# Nanobody variants against UPF0213 protein PMI17_01064

Target, UPF0213 protein PMI17_01064: MEQGWQLYLLQTAAGMLYTGITTDVNRRLQQHQQGRGARSLRGKGPLTLVFHCDAGDRAAASRLEYQVKQLSRAQKLRLVAQQPPCLTTWFSRND

Starting nanobody (numbered sequentially along the chain): QVQLVETGGGLVQPGGSLRLSCTASGFTRNSILMNWVRQAPGKGLEWLSGISEVINSTYYADSVKGRFTISRDNAKNTLYLQMNSLQPDDTAVYFCAKSNKYSLNPSQLLSLIGYWGQGTQVTVSS

Computed backbone of the complex, before any changes:
């Protein structure tokens, strides 16, 4: 069963940004909110999904995840504000 | 530029039905959540329903669950709200709205809306 990977960003109540990849954003968001996801998100209050895009297969998604995690906070906030449909193109313009 | 235009409002008798439409321009299908919200005379905004393809879910406020159905036609870039069993308390201006953010906490959904339509009047009266 081939459902593509998605890259997403969550924001905590305090404004921390978290980058992840998954094949099912709804299920993963529920896991994070219930404290069964990333340890860094436990106890951080309500989580907000602030960005998503298709990220291809697992290898491509993992590469995009690494690239997004290397962004500064200001760059991540700009990414969220711009809501690009394609991260490959976005990185070309911003590198 | 995002623009949302609602149609399909009007006067209907109690127990009746209406289907609201919202035509969007400037949207991608990848919006996190599309919403219906209403404002009754002299009242605040009430979030009613939301739909998202990326989350692959539909959502309803308890006050309309079972009576209202949200749907979307991506080919026409149109959002629908089918409203059945309408009562005088459903009288309101109904808004189509777009969110680029989503929370599992329903109390936050209104605050996450970034784009609003003009609204369409629905009046339920005998």

All structures and binding outcomes described here were computed predictions, and none was measured experimentally.

## CDR3 and the target helix around L29

The first design carried Y102R in the binder's CDR3, and its predicted binding was far weaker than that of the start. Y102 had rested against target L29 and formed a backbone-to-backbone hydrogen bond with target L49. With arginine, the model could not place the nanobody reliably. A flexible, charged side chain was probably a poor substitute for a ring beside these leucines. The start remained the working design.

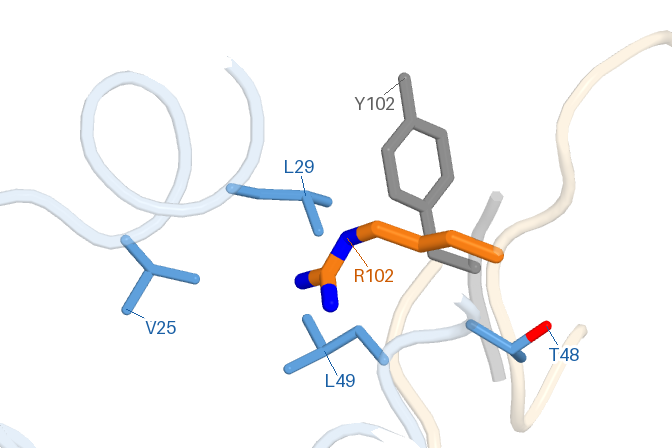
Y102R laid onto the earlier design's pose, with the old side chain in gray, the new one in orange and target V25, L29, T48 and L49 in blue. These views use one predicted model apiece and draw its polar contacts as dashes; a bond that most other predictions lack is treated as absent in the text.

Y102F, at the same position, strengthened predicted binding. Phenylalanine kept both the contact with target L29 and the backbone bond to target L49, so the contacts alone did not explain the gain. It lacks only the hydroxyl of tyrosine, which may have been costly to bury in nonpolar surroundings. This variant became the working design.

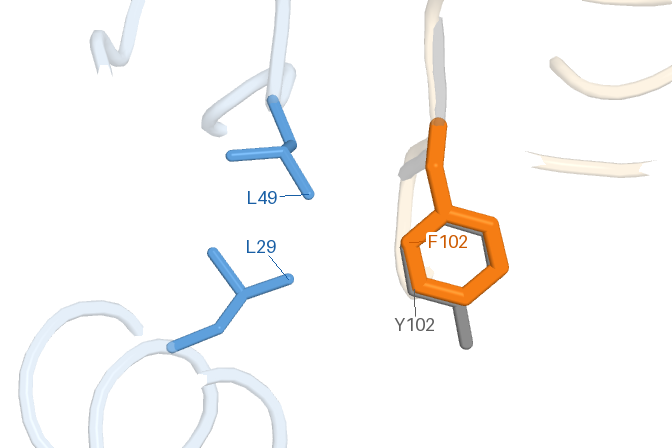
Y102F beside target L29 and L49.

L104N, two residues further along CDR3, made the nanobody much less likely to bind, by the model. L104 had lain against L29, Q30 and Q33 of the target helix, whereas the asparagine variant had no dependable binding mode. The two side chains are similar in size, which suggested that the nonpolar character of leucine mattered. L104 was retained.

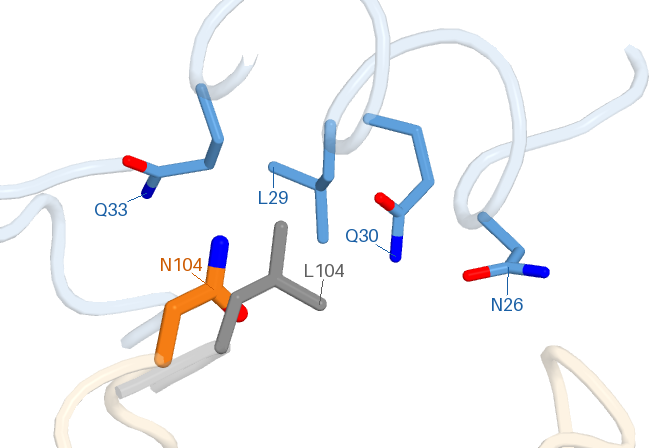
L104N with target N26, L29, Q30 and Q33.

## CDR2 and CDR3 along the helix and neighboring strand

The CDR2 change I55W gave a design that was far superior by the score. Isoleucine had touched target N26 and L49, and tryptophan kept both while also reaching target V25. Elsewhere, binder N30 gained a hydrogen bond to target Q83, and binder F102 settled against target L49. The broad indole ring plausibly covered the surface between helix and strand more fully. W55 joined F102 in the working design.

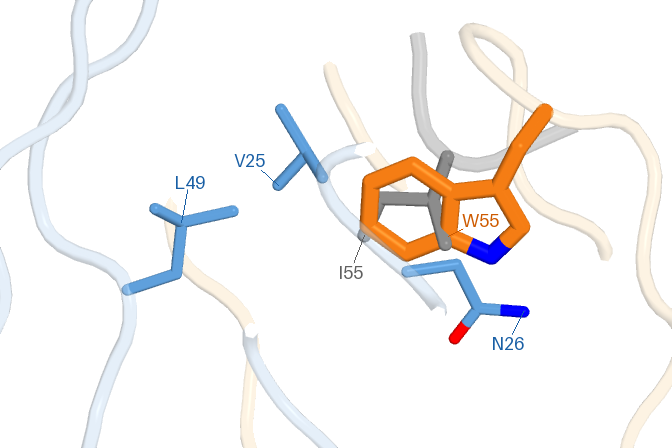
I55W with target V25, N26 and L49.

The next design combined W55I with Q108K in CDR3, and predicted binding became much weaker. Binder Q108 had only grazed target P46 and T48, and lysine made firmer contact with P46. Isoleucine, however, held only target N26, giving up V25 and L49, and the bond from binder N30 to target Q83 disappeared. Given the preceding design, removal of the tryptophan was the likely cause, although the effect of Q108K was not isolated. Neither change was kept.

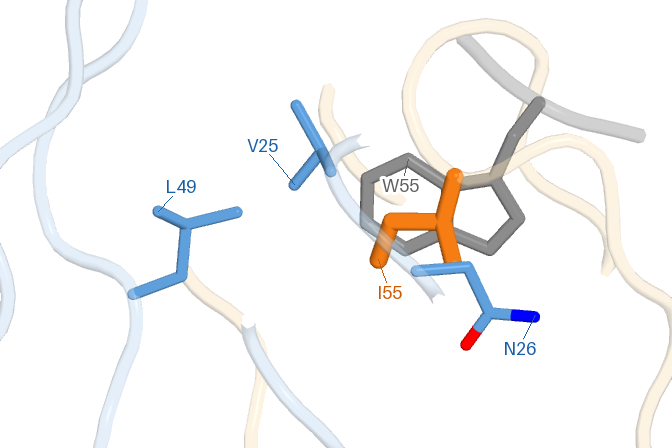
W55I near target V25, N26 and L49.

With K101V in CDR3, the design was far inferior by the score and was set aside. Lysine had lain against V50 on the target strand, presumably through the hydrocarbon part of its side chain. With valine, the model found no convincing arrangement of the complex. Valine is nonpolar but short and branched close to the backbone, so it may have lacked the reach or altered the shape of the loop.

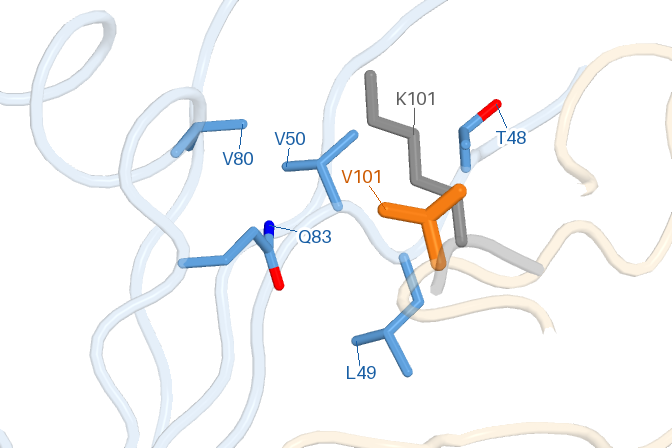
K101V with target T48, L49, V50, V80 and Q83.

W55V in CDR2 greatly weakened predicted binding. Valine touched target N26 and hydrogen-bonded to it through the backbone, but lost the tryptophan's contacts with target V25 and L49. Although binder V54 picked up target V25, binder F102 no longer packed against target L49, and binder N30 lost its bonds to target Q83 and the P84 backbone. A small side chain apparently could not span the helix and strand, and W55 stayed.

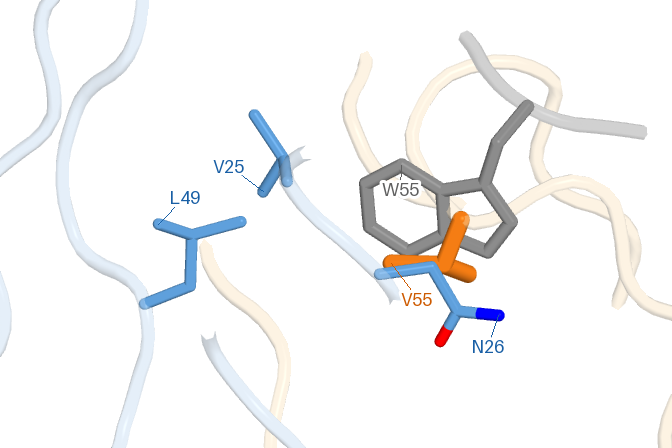
W55V beside target V25, N26 and L49.

## CDR1 and CDR2 around target H52

By the model, the design carrying S31R in CDR1 was much less likely to bind. Serine and arginine each made only glancing contact with target H52, so local contacts did not account for so large an effect. The neighboring binder residue N30 lost its hydrogen bond to target Q83, which may indicate that the bulky, charged side chain disturbed the loop. The change was dropped.

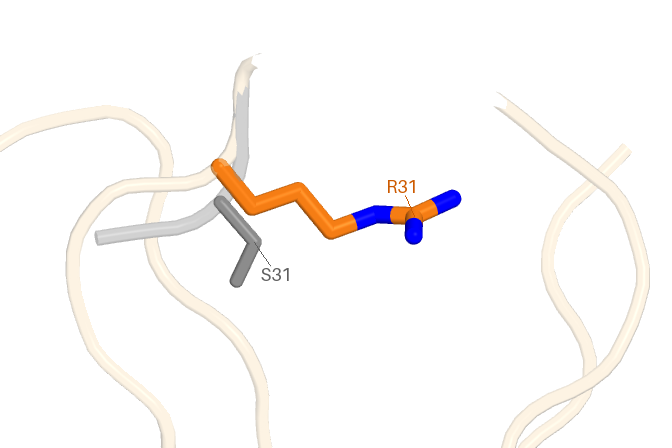
S31R in the binder, with no target residue near enough to be drawn.

V54T in CDR2 was inferior to the working design by the score. Threonine preserved valine's contact with target H52 and added a hydrogen bond to it. Binder W55, Y59 and K101 gained contacts with target H52, N26 and T48, respectively, while binder S57 lost its bond to target N26 and binder L104 lost touch with target Q33. The new bond may not have repaid these shifts or the cost of removing water from a hydroxyl. V54 was kept.

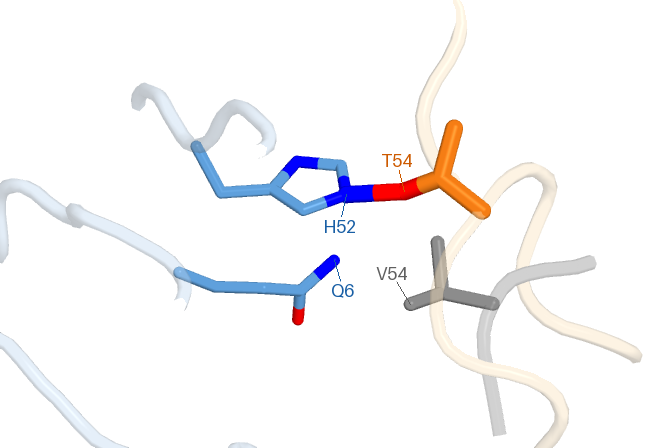
V54T with target Q6 and H52.

## CDR3 along target P46 to V50

K101N and L104S were introduced together, and predicted binding was far weaker. The original residues had covered target V50 and the helix face at L29, Q30 and Q33, respectively, and the double variant could not be positioned with any certainty. Both changes put shorter, polar side chains at packing sites, so either or both could have been responsible. Neither was carried forward.

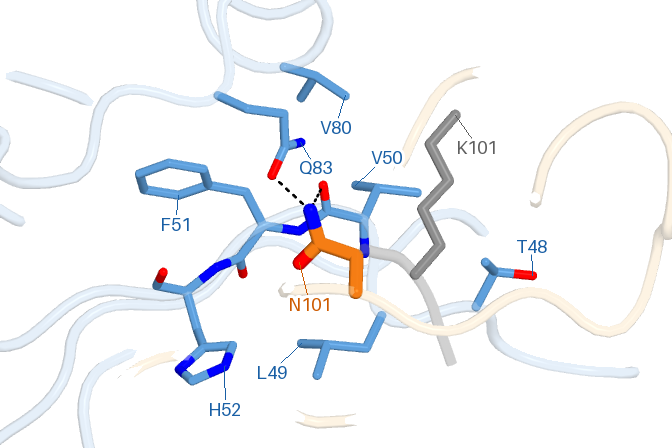
K101N with target residues T48 to H52, V80 and Q83.

Pairing K101M with N105Q made the nanobody more likely to bind, by the model. Methionine lay against target V50 as lysine had, offering a similarly long, unbranched chain without the charge. Glutamine, one methylene longer than asparagine, turned a marginal contact with target P46 into close packing. Either change could have supplied the gain, and both entered the working design alongside W55 and F102.

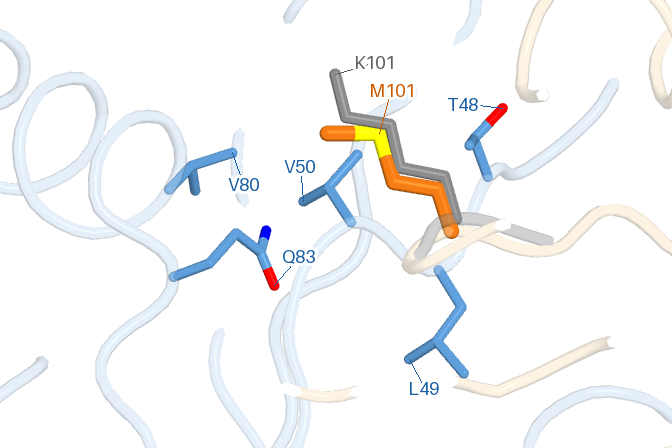
K101M with target T48, L49, V50, V80 and Q83.

F102L produced a design that was far inferior by the score. Leucine kept the contacts with target L29 and L49, including the backbone bond. Binder Y59 gained a hydrogen bond to target N26 and binder M101 reached target T48, while binder N100 lost target Q83. These contacts did little to explain the size of the decline. A flat aromatic ring may have filled the site better than a smaller, branched group, and F102 was retained.

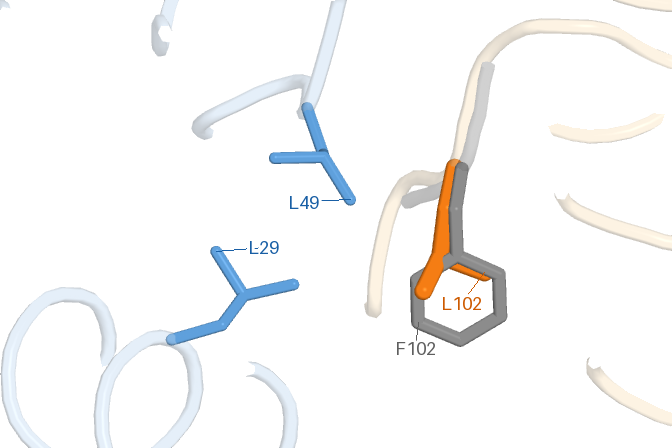
F102L beside target L29 and L49.

Predicted binding was weaker with S103R, also in CDR3. Serine had only brushed target L47 and T48, whereas arginine lay against T48 and hydrogen-bonded to it. Binder M101 also gained contact with target T48, but binder Q105 lost target P46, and binder R29 lost its bond to the backbone of target Q82. Making room for arginine seemed to cost more elsewhere than it returned locally, and S103 stayed.

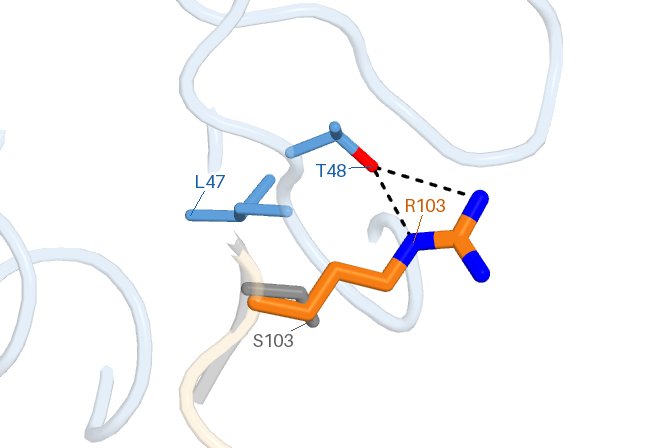
S103R with target L47 and T48.

## The helix face and the loop at target Q83

W55V was applied to the working design that now held M101 and Q105, and the model again judged it much less likely to bind. Valine contacted only target N26, where tryptophan had also covered V25 and L49. No loss of hydrogen bonds from binder N30 accompanied it this time, which pointed to the missing ring contacts as the common cause. The change was not adopted.

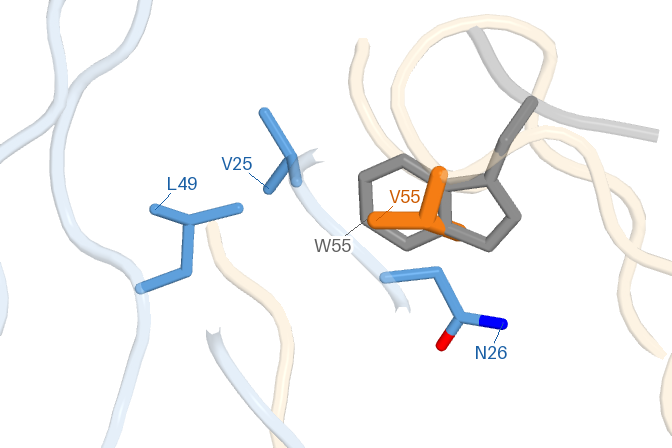
W55V with target V25, N26 and L49.

W55Y, at the same CDR2 position, was far inferior by the score. Tyrosine kept target V25 and N26 but did not reach L49, and the bond from binder R29 to the target Q82 backbone was lost. Aromatic character alone therefore appeared insufficient, with the larger, fused rings probably needed to cover target V25 and L49 together. W55 remained in the working design.

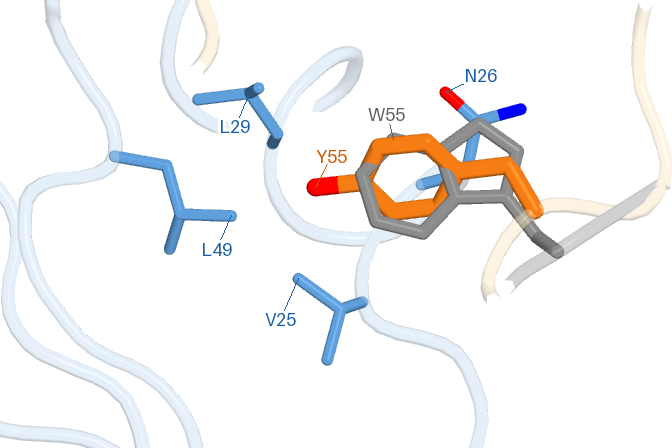
W55Y with target V25, N26, L29 and L49.

With F102M in CDR3, predicted binding was much weaker. Methionine maintained the packing and backbone bond at target L49 but lost target L29. Binder Y59 gained a bond to target N26, while binder R29 lost its bond to target Q82 and binder N100 its contact with target Q83. Together with the leucine variant, this suggested that the site favored a rigid ring over other nonpolar groups. F102 was kept.

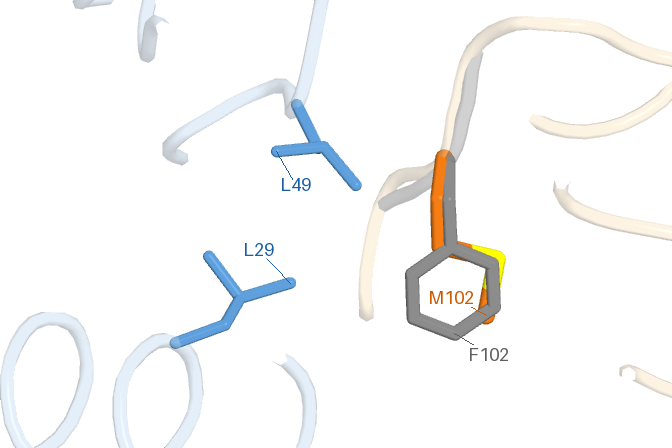
F102M near target L29 and L49.

The CDR2 change S57G left predicted binding essentially unchanged. Serine had hydrogen-bonded to target N26, and glycine made no persistent contact. Elsewhere, binder N30 gained a bond to the backbone of target H52, and binder N100 lost contact with target Q83. The serine bond was apparently dispensable, or its loss was offset. The working design kept S57.

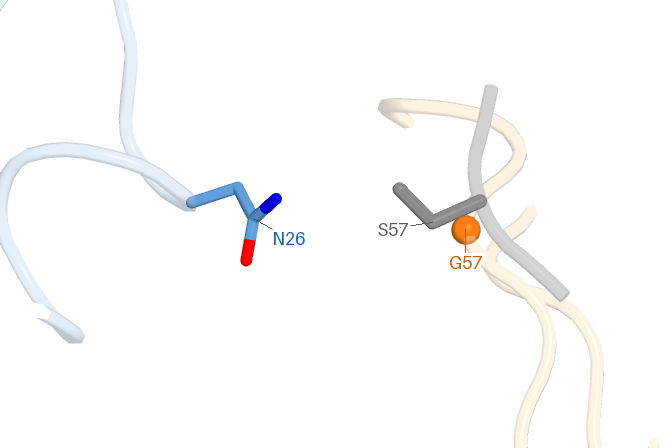
S57G beside target N26.

L104N, this time made in the current working design, left the nanobody far less likely to bind, by the model. Leucine had again rested on target L29, Q30 and Q33, and asparagine again yielded no reliable complex. The changes adopted since its earlier test evidently had not relieved the need for nonpolar packing on this helix, and L104 stayed.

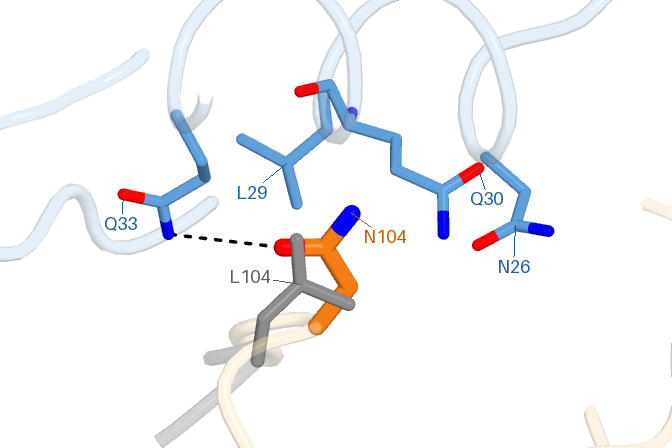
L104N near target N26, L29, Q30 and Q33.

N100L in CDR3 was far inferior by the score and was not kept. Asparagine had lain against target Q83, and with leucine the model could not settle on a placement. That contact had vanished in the S57G design with little consequence, so its loss alone was an unlikely explanation. The small, polar asparagine may instead have supported the conformation of CDR3.

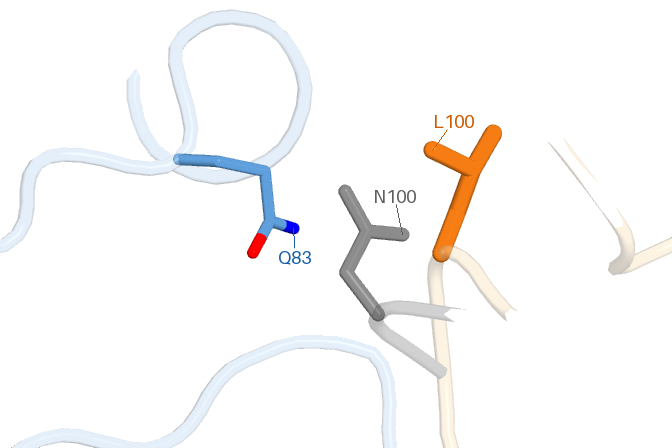
N100L laid onto the earlier design's pose, with target Q83.

## The complete interface

The best design overall carried I55W, K101M, Y102F and N105Q. Its predicted binding was far stronger than that of the start, and its interface was modelled with confidence.

Final nanobody: QVQLVETGGGLVQPGGSLRLSCTASGFTRNSILMNWVRQAPGKGLEWLSGISEVWNSTYYADSVKGRFTISRDNAKNTLYLQMNSLQPDDTAVYFCAKSNMFSLQPSQLLSLIGYWGQGTQVTVSS

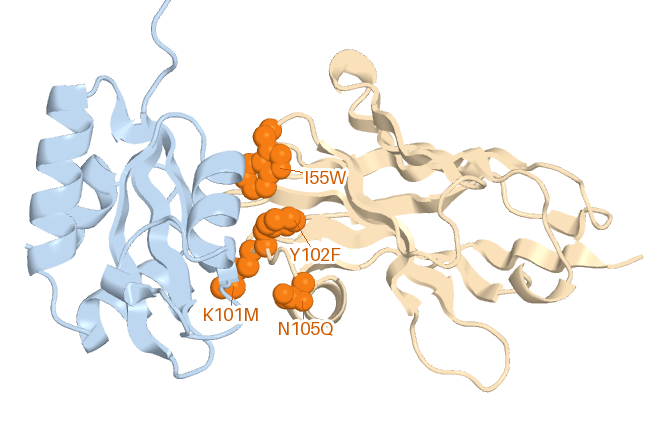
The whole final complex, with the target in pale blue, the binder in pale orange and the side chains that differ from the start as orange spheres.

The predictions favored a binder that covered the target helix from V25 to Q33 and the adjacent strand with well-fitted nonpolar side chains. Tryptophan at binder position 55 spanned target V25, N26 and L49, and did far better than isoleucine, valine or tyrosine. Binder position 102 favored an aromatic ring, preferably phenylalanine, against target L29 and L49, with its backbone bonded to the strand. Leucine at binder position 104 covered target L29, Q30 and Q33. Binder position 101 suited a long, unbranched side chain over target V50, and methionine there was favored jointly with glutamine at 105, which reached target P46.

Around this core, binder R29, N30 and N100 engaged target Q82 to P84, binder I32 lay against target L49 and H52, and binder L112 met target T48. Of these, only N100 was varied, and asparagine was strongly preferred to leucine. Binder S57 tolerated glycine. The predictions argued against arginine at binder positions 31, 102 and 103, valine at 101, smaller side chains at 55, nonaromatic ones at 102 and the polar replacements tried at 54 and 104. They rewarded the shape and coverage of the core side chains more consistently than an added hydrogen bond.